A nanobody against the spore protein Tlp

We start with a nanobody that sits across the helices of Tlp, a small, acid-soluble spore protein from Bacillaceae. Every complex here is a computed model, and every binding outcome is predicted rather than measured.

The target: MTHRSNPDNRSDNVGKLQEKVTNTIENIEASHDSLKFATEEEKRNIEDKNKRRNQSINAMREEIKDEARNQNY

The starting binder: EVQLVESGGGLVQPGGSLRLSCAASGVTLSAFAMGWFRQAPGKGREFVATHLSIGGIGRTNYADSVKGRFTISRDNAGNSVYLQMNSLRAEDTAVYYCLFVPDTSVGPGGGYYYWGQGTQVTVSS

A model of the two together, with the target as the first chain:
């Protein structure tokens, strides 16, 4: 009985993280349109969410670097 | 201060080609990623292509709408990125923005990526 193996999931991880980074950037940029008419409370909420989005981008960058190092052995 | 200078936009007929360039200047940071987003009138800024360069390993990613027609590339020594756009269509009409993602953190609440000013691409008969 022969088995079909899946593609190497390690390369899929970097690609998935790259896609998540681009989606997060799109979400930050979309929030700028909402700021045009936001109350001060809404501006604060958007800024807090974007702070978390930026921290997530930073974490994903570091995770991609870790995955790349593991693949260079 | 990071400055990104895009060039190569213009007016082109359907089926034509353009090559966009983006150079980062005034920056000592290495780029983790460079890429291109675009914004058509009345729409949000959308992903086009990215190039990751980590320790000499280049990885590219493309929006489905441009695969096979656009090619992103990056020079080895500099913080410059290029977008070769072939088989252009009317729906590619947009302002194209260069993206720069630095290799190091700037900390919470700081900027984690930078945009250029944009270059107009118009595909029309």
């Amino acid at each position: 009985m022969t088995h079909r193996s899946n593609p190497d999931n390690r390369s899929d991880n970097v690609g998935k993280l790259q896609e998540k980074v681009t989606n997060t950037i799109e979400n930050i940029e979309a929030s700028h349109d909402s700021l045009k008419f936001a109350t001060e409370e809404e501006k604060r909420n958007i800024e807090d969410k974007n702070k978390r989005r930026n921290q997530s981008i930073n974490a994903m960058r570091e995770e991609i670097k870790d995955e790349a190092r593991n693949q260079n052995y | 201060e990071v400055q990104l200078v895009e060039s190569g936009g213009g007016l082109v007929q359907p089926g034509g080609s353009l090559r966009l360039s983006c150079a980062a200047s005034g920056v000592t940071l290495s780029a983790f990623a460079m890429g291109w987003f675009r914004q058509a009138p009345g729409k949000g800024r959308e992903f086009v292509a990215t190039h990751l360069s980590i320790g000499g390993i280049g990885r590219t990613n493309y929006a489905d709408s441009v695969k096979g027609r656009f090619t992103i590339s990056r020079d080895n020594a500099g913080n410059s990125v290029y977008l070769q756009m072939n088989s252009l269509r009317a729906e590619d009409t947009a302002v194209y923005y260069c993206l720069f993602v630095p290799d190091t953190s700037v900390g919470p609440g700081g900027g984690y990526y930078y945009w250029g000013q944009g270059t107009q691409v118009t595909v029309s008969s």

Numbering runs sequentially along each chain, without an antibody scheme. The binder's framework residues Phe37, Phe47 and Trp115, together with Leu99 and Tyr113 of the CDR3 loop, cover the target's helical face from Thr22 to Glu29. Other CDR3 residues reach target Asn54, Asn58, Arg61 and Lys65. Phe32 of CDR1 rests on target Arg61, Ile64 and Lys65, while CDR2 spans from target Val14 and Gln18 to Ala68. This design is our first running best.

Trial 1. I54V and R59N change CDR2, where Ile54 rests against target Ile64 and Ala68, and Arg59 against target Val14. Applied to this binder, they yield a tighter predicted binder, and both are carried forward. Val54 now meets target Lys65, and the Asn59 backbone hydrogen-bonds to target Gln18. Binder Ile57 picks up target Val14 and Ala68, and binder Ser105 gains a backbone hydrogen bond to target Asn58, although target Lys65 loses its contact with Phe32 and the binder's Asp103 backbone. Smaller side chains may let the loop settle better, but we cannot credit either substitution alone.

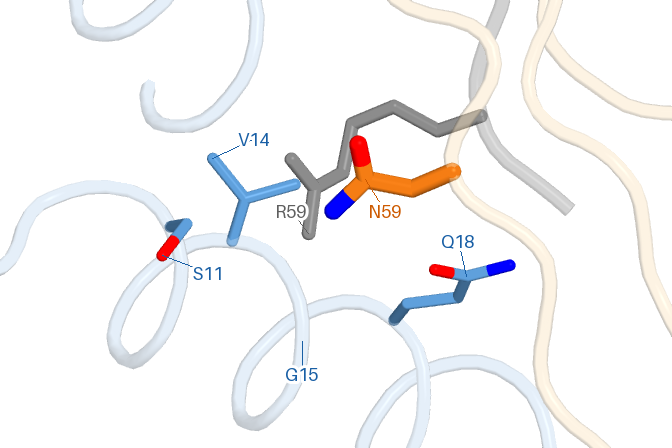
R59N near target Val14, Gly15 and Gln18, with the old side chain gray, the new one orange and target residues blue. Throughout, dashed lines are the polar contacts of just the one model drawn; only those that persist from model to model count as bonds in the text.

Trial 2. V54F replaces the valine against target Lys65, and P102S replaces a CDR3 proline whose backbone hydrogen-bonds to target Arg61. Modeling suggests that the binder loses much of its affinity, so the running best stands. No reliable placement emerges, leaving no new contacts to read. The phenyl ring may crowd the helix, or serine may loosen a loop that proline keeps stiff.

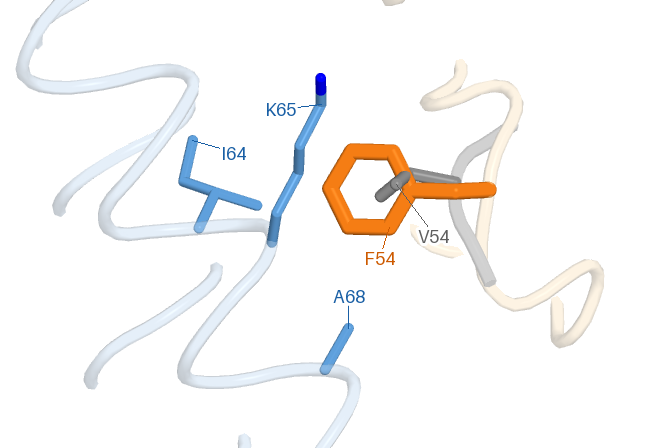
V54F beside target Ile64, Lys65 and Ala68.

Trial 3. F32Y adds a hydroxyl to the CDR1 ring that lies on target Arg61 and Ile64. The predicted effect on binding, judged against the running best, is a large reduction, and we keep Phe32. The variant's position is uncertain, so contacts cannot explain this. A hydroxyl is costly to bury without a partner, and perhaps it finds none in this particular design.

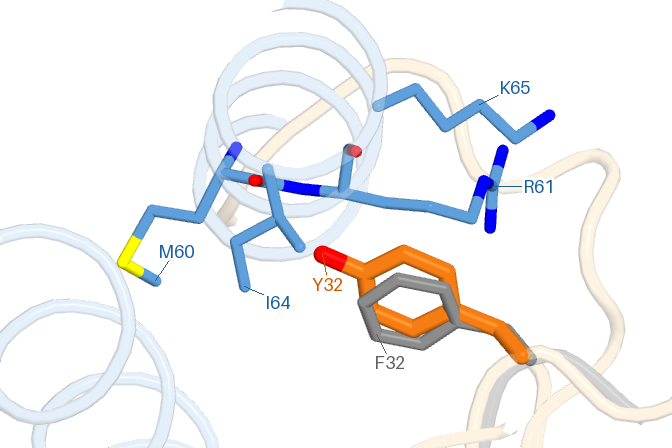
F32Y overlaid on the earlier pose, near target Arg61, Ile64 and Lys65.

Trial 4. D103N and Y113W both fall in CDR3. Asp103 forms a salt bridge with target Lys65, while Tyr113 covers target Ile25, Ile28 and Ile57 and hydrogen-bonds to Glu29. The pair is predicted to be strongly unfavorable for binding and is dropped. Without a dependable structure, we can only suspect the lost charge, the poor fit of a larger ring, or both.

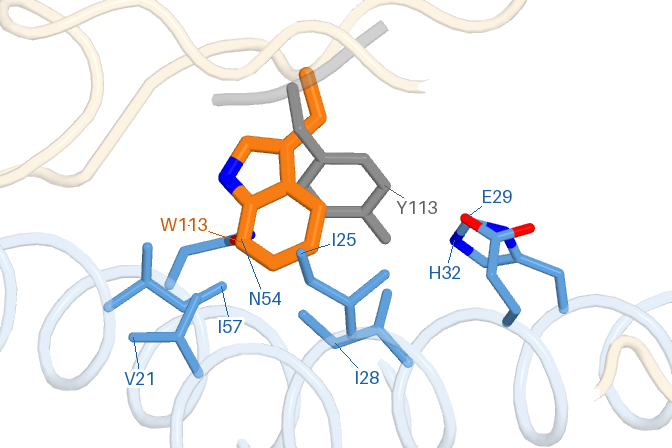
Y113W overlaid on the earlier pose, among target Ile25, Ile28, Glu29 and Ile57.

Trial 5. Binder Phe32 contacts target Arg61 and Ile64, and binder Val54 contacts target Lys65. Making F32D and V54W greatly weakens predicted binding, and neither is kept. The model cannot place this variant with confidence. Aspartate would put a charge beside a hydrophobic side chain, and tryptophan needs much more room than valine, so either could be responsible.

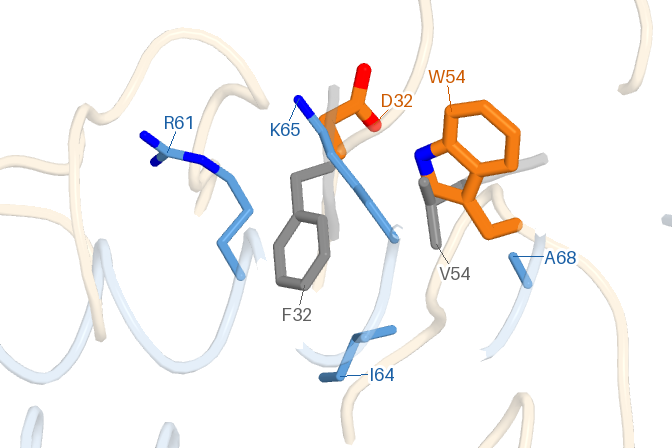
V54W and F32D overlaid on the earlier pose, by target Arg61, Ile64, Lys65 and Ala68.

Trial 6. V54E and I57F alter CDR2, where Val54 touches target Lys65 and Ile57 touches target Val14 and Ala68. Together they yield a much looser predicted binder, and we set them aside. You might expect glutamate to pair with the lysine, but no trustworthy arrangement appears. Burying its charge, or fitting a rigid ring between the helices, may cost too much.

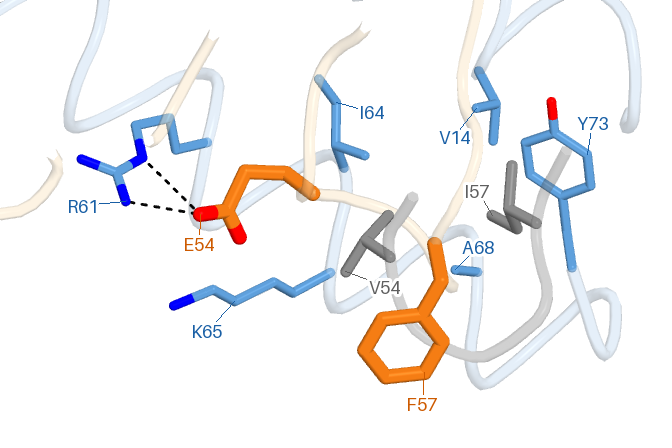
V54E and I57F near target Val14, Ile64, Lys65 and Ala68.

Trial 7. T104W enlarges a CDR3 residue whose backbone hydrogen-bonds to target Arg61. Modeling suggests a large loss of affinity, so threonine stays. The new contacts are unresolved, but a bulky indole could disturb the loop shape that presents the backbone to the arginine.

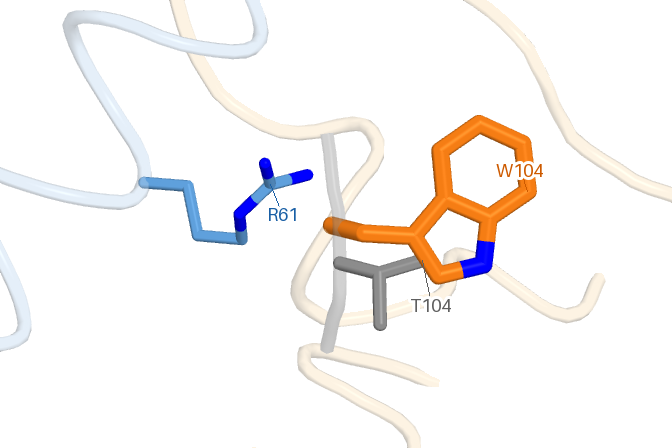
T104W overlaid on the earlier pose, beside target Arg61.

Trial 8. D103Q replaces the aspartate paired with target Lys65, and Y113V replaces the tyrosine on target Ile25, Ile28, Glu29 and Ile57. The computed effect on binding is a steep reduction, and the running best is unchanged. No clear binding mode emerges. Glutamine cannot make a salt bridge, and valine lacks tyrosine's reach and hydroxyl; either loss might matter.

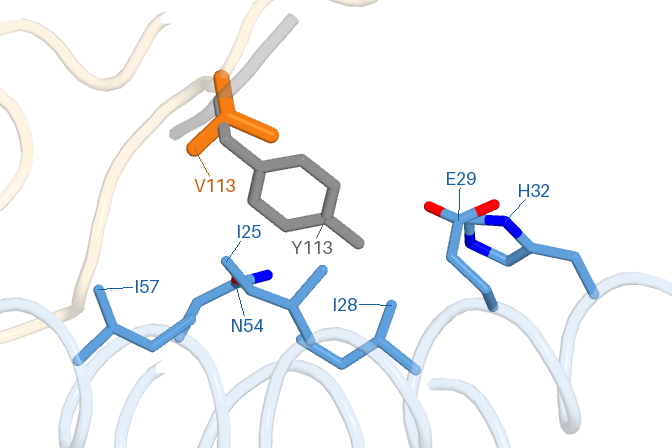
Y113V overlaid on the earlier pose, facing target Ile25, Ile28, Glu29 and Ile57.

Trial 9. N59R restores the original arginine where the Asn59 backbone bonds to target Gln18, and D103P replaces the salt-bridge partner of target Lys65. The combination is predicted to be highly unfavorable for binding and is discarded. Its geometry is uncertain, though proline removes a charge and restricts the backbone, which could distort CDR3. Arginine's share cannot be separated out.

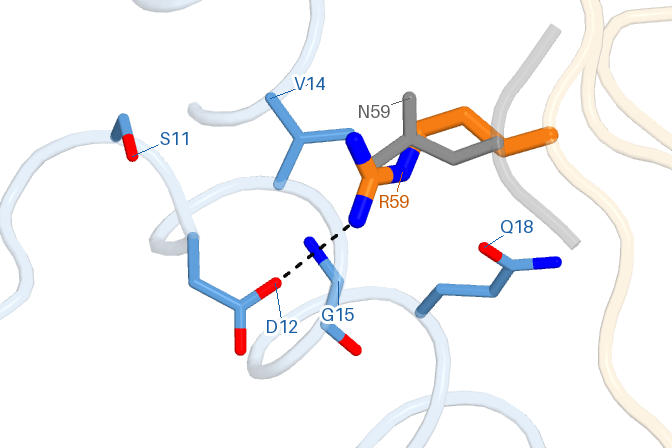
N59R near target Ser11, Val14, Gly15 and Gln18.

Trial 10. F32Y changes the ring on target Arg61 and Ile64, and Y113I changes the ring on the target's isoleucine patch and Glu29. In this binder they sharply weaken modeled binding, and we keep neither. There is no convincing complex to inspect. F32Y alone already hurts this same design, so we learn little about isoleucine.

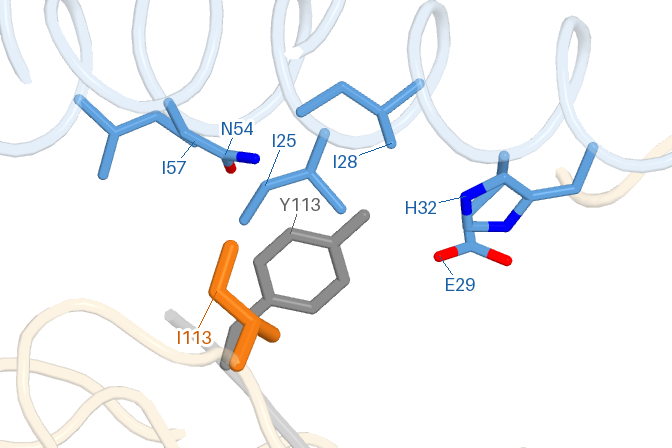
Y113I overlaid on the earlier pose, near target Ile25, Ile28, Glu29 and Ile57.

Trial 11. S105Y and Y112P alter CDR3, where the Ser105 backbone bonds to target Asn58 and Tyr112 leans on target Asn54 and Asn58. They yield a far looser predicted binder, so the running best holds. The variant has no well-defined placement. Added bulk at one position or a constrained backbone at the other may reshape the loop.

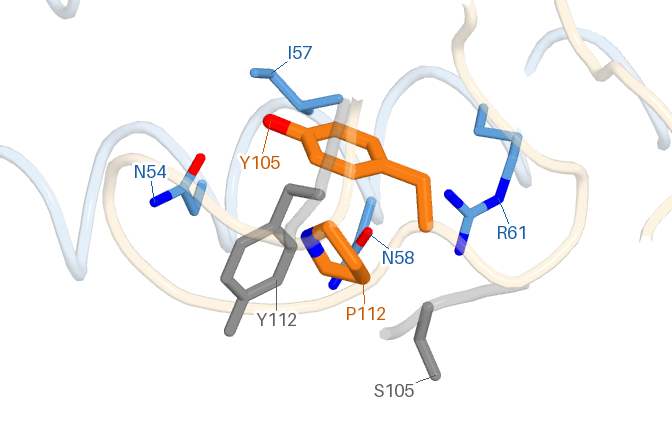
S105Y and Y112P overlaid on the earlier pose, by target Asn54, Ile57, Asn58 and Arg61.

Trial 12. V101L lengthens a CDR3 side chain that only grazes target Ile25, and Y112N replaces the ring against target Asn54 and Asn58. Modeling suggests that the binder gains affinity, and both substitutions enter the running best. Leu101 just brushes target Val21 and Ile25. Asn112 hydrogen-bonds to the backbone and side chain of target Asn54 and to target Arg61, and rests against target Ile57. Binder Phe32 and the Asp103 backbone regain target Lys65, while binder Ser105 loses its backbone bond to Asn58. A small amide plausibly suits this polar patch better than a ring does, although leucine may contribute too.

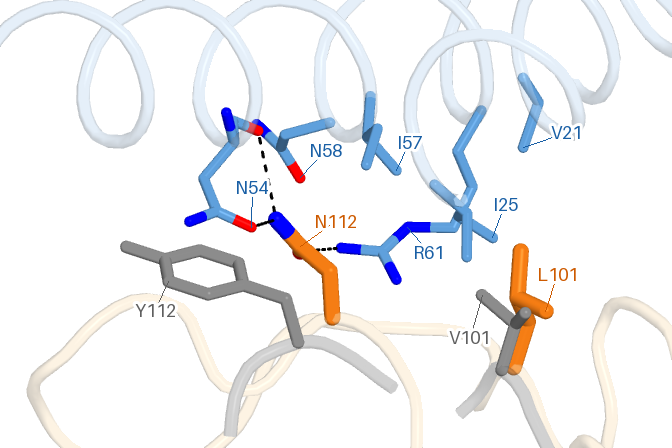
Y112N and V101L among target Val21, Ile25, Asn54, Ile57 and Arg61.

Trial 13. F32Y is applied to the updated binder, whose Phe32 contacts target Arg61, Ile64 and Lys65. The predicted effect on binding, judged against the running best, is an improvement, and it is carried forward. Tyr32 keeps those contacts and also touches and hydrogen-bonds to target Gln18. Binder Val54 reaches target Ala68, binder Asn61 bonds to the backbone of target Gly15, and binder Ser105 bonds to target Arg61. In exchange, binder Thr50, Gly55 and Ile57 lose interactions with target Gln18, Asn72 and Val14, respectively. Only V101L and Y112N distinguish this variant from that of trial 3, so they may seat the binder where the hydroxyl can find a partner.

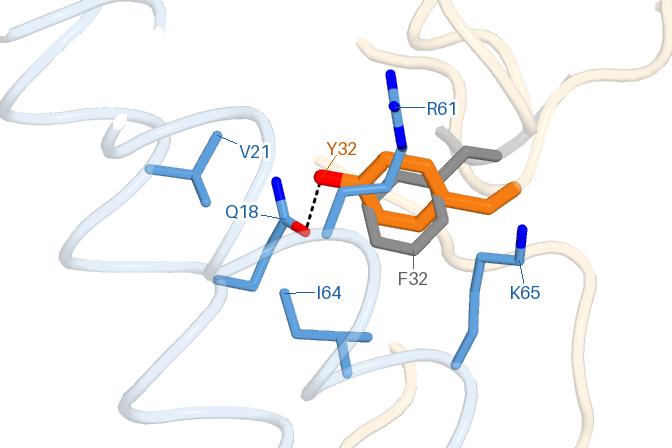
F32Y among target Gln18, Val21, Arg61, Ile64 and Lys65.

Trial 14. T104Y replaces a threonine now lightly touching target Arg61 and Lys65, and Y113H replaces the tyrosine spanning the target's isoleucine patch and Glu29. The pair is computed to be very unfavorable for binding and is dropped. The model offers no reliable contacts. Histidine may cover the hydrophobic patch poorly, or a large ring at binder position 104 may interfere, as tryptophan seems to.

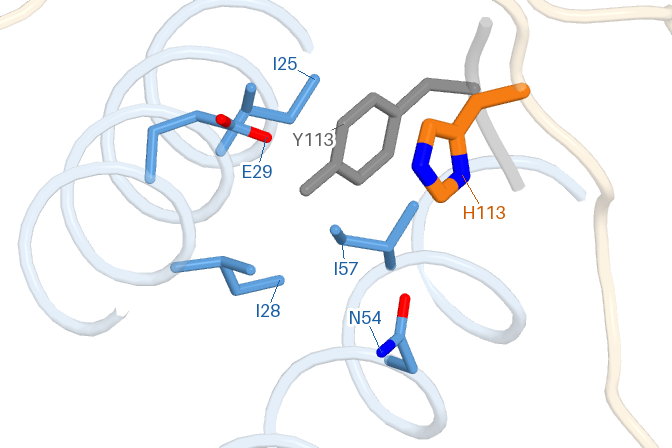
Y113H overlaid on the earlier pose, against target Ile25, Ile28, Glu29 and Ile57.

Trial 15. Thr50 in CDR2 makes only glancing contact with target Gln18 and Thr22. T50I in the binder greatly weakens predicted binding, so threonine remains. The variant's placement is doubtful, and such slight earlier contacts do not explain the loss. Perhaps a larger, nonpolar side chain fits badly beside these polar neighbors.

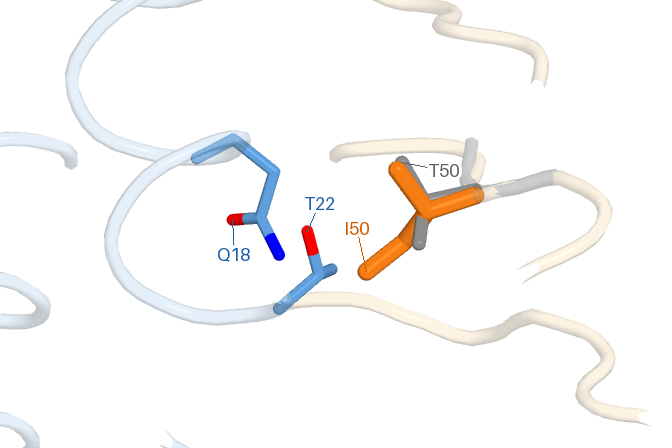
T50I overlaid on the earlier pose, beside target Gln18 and Thr22.

Trial 16. G55Y replaces a CDR2 glycine that skims target Asn72, and D103Y replaces the aspartate whose backbone bonds to target Arg61 and Lys65. They yield a much looser binder in the prediction, and neither is retained. With no settled structure, we can only infer that one or both loops struggle to accommodate a ring.

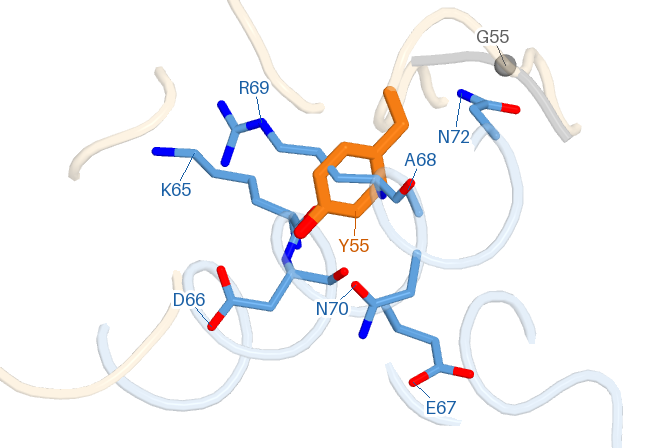
G55Y overlaid on the earlier pose, near target Lys65, Ala68, Arg69 and Asn72.

Trial 17. G55V puts a branched side chain on that same glycine beside target Asn72. Modeling suggests that the binder loses a great deal of affinity, and glycine stays. The new contacts cannot be assigned. Since this substitution comes alone, it suggests that the loop needs glycine's small size or backbone freedom.

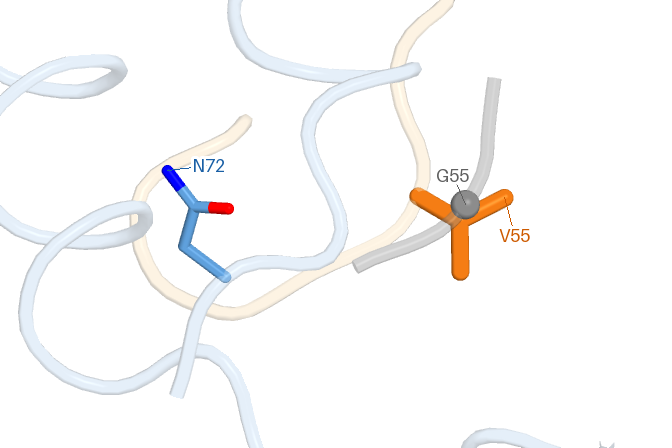
G55V beside target Asn72.

The overall best is the design from trial 13, carrying F32Y, I54V, R59N, V101L and Y112N. It is predicted to bind far better than the starting design, with moderate confidence in its modeled interface.

Its sequence: EVQLVESGGGLVQPGGSLRLSCAASGVTLSAYAMGWFRQAPGKGREFVATHLSVGGIGNTNYADSVKGRFTISRDNAGNSVYLQMNSLRAEDTAVYYCLFLPDTSVGPGGGNYYWGQGTQVTVSS

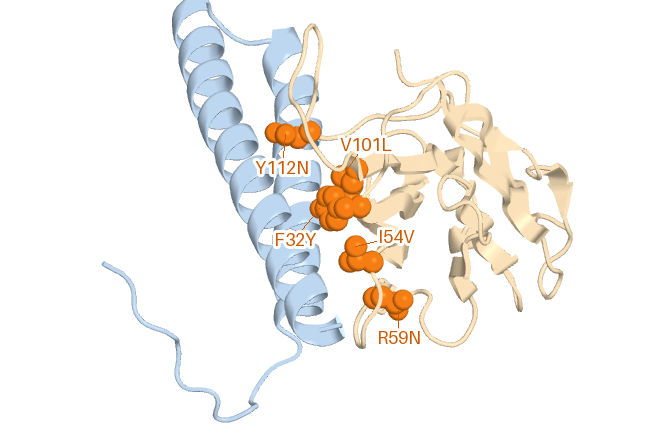
The whole final complex, with the target pale blue, the binder pale orange and the side chains that differ from the start as orange spheres.

So what does Tlp want from a binder? The predictions favor aromatic and hydrophobic cover around target Thr22 and Ile25, supplied by binder Phe37, Phe47, Leu99, Tyr113 and Trp115, with Tyr113 and Trp115 also hydrogen-bonding to target Glu29. Of these, only Tyr113 is varied, always alongside another substitution, so their importance is largely inferred from the structure.

Around that core, the predictions favor well-placed polar groups: an amide at binder position 112 for target Asn54 and Arg61, Ser105 for target Arg61, and the Asp103 backbone for target Arg61 and Lys65. Binder position 32 does best with an aromatic ring, with tyrosine preferred only once Leu101 and Asn112 are present. In CDR2, they favor Val54 and Asn59 as a pair, with Thr50 and Gly55 left in place.

They argue against added bulk at binder positions 50, 55 and 104, each shown by a single substitution. Less certainly, because those changes come in pairs, they disfavor aromatic or acidic residues at binder position 54 and replacing Asp103 or Tyr113. Against this target, a residue with little contact can still matter, and the value of a substitution can depend on the design that receives it.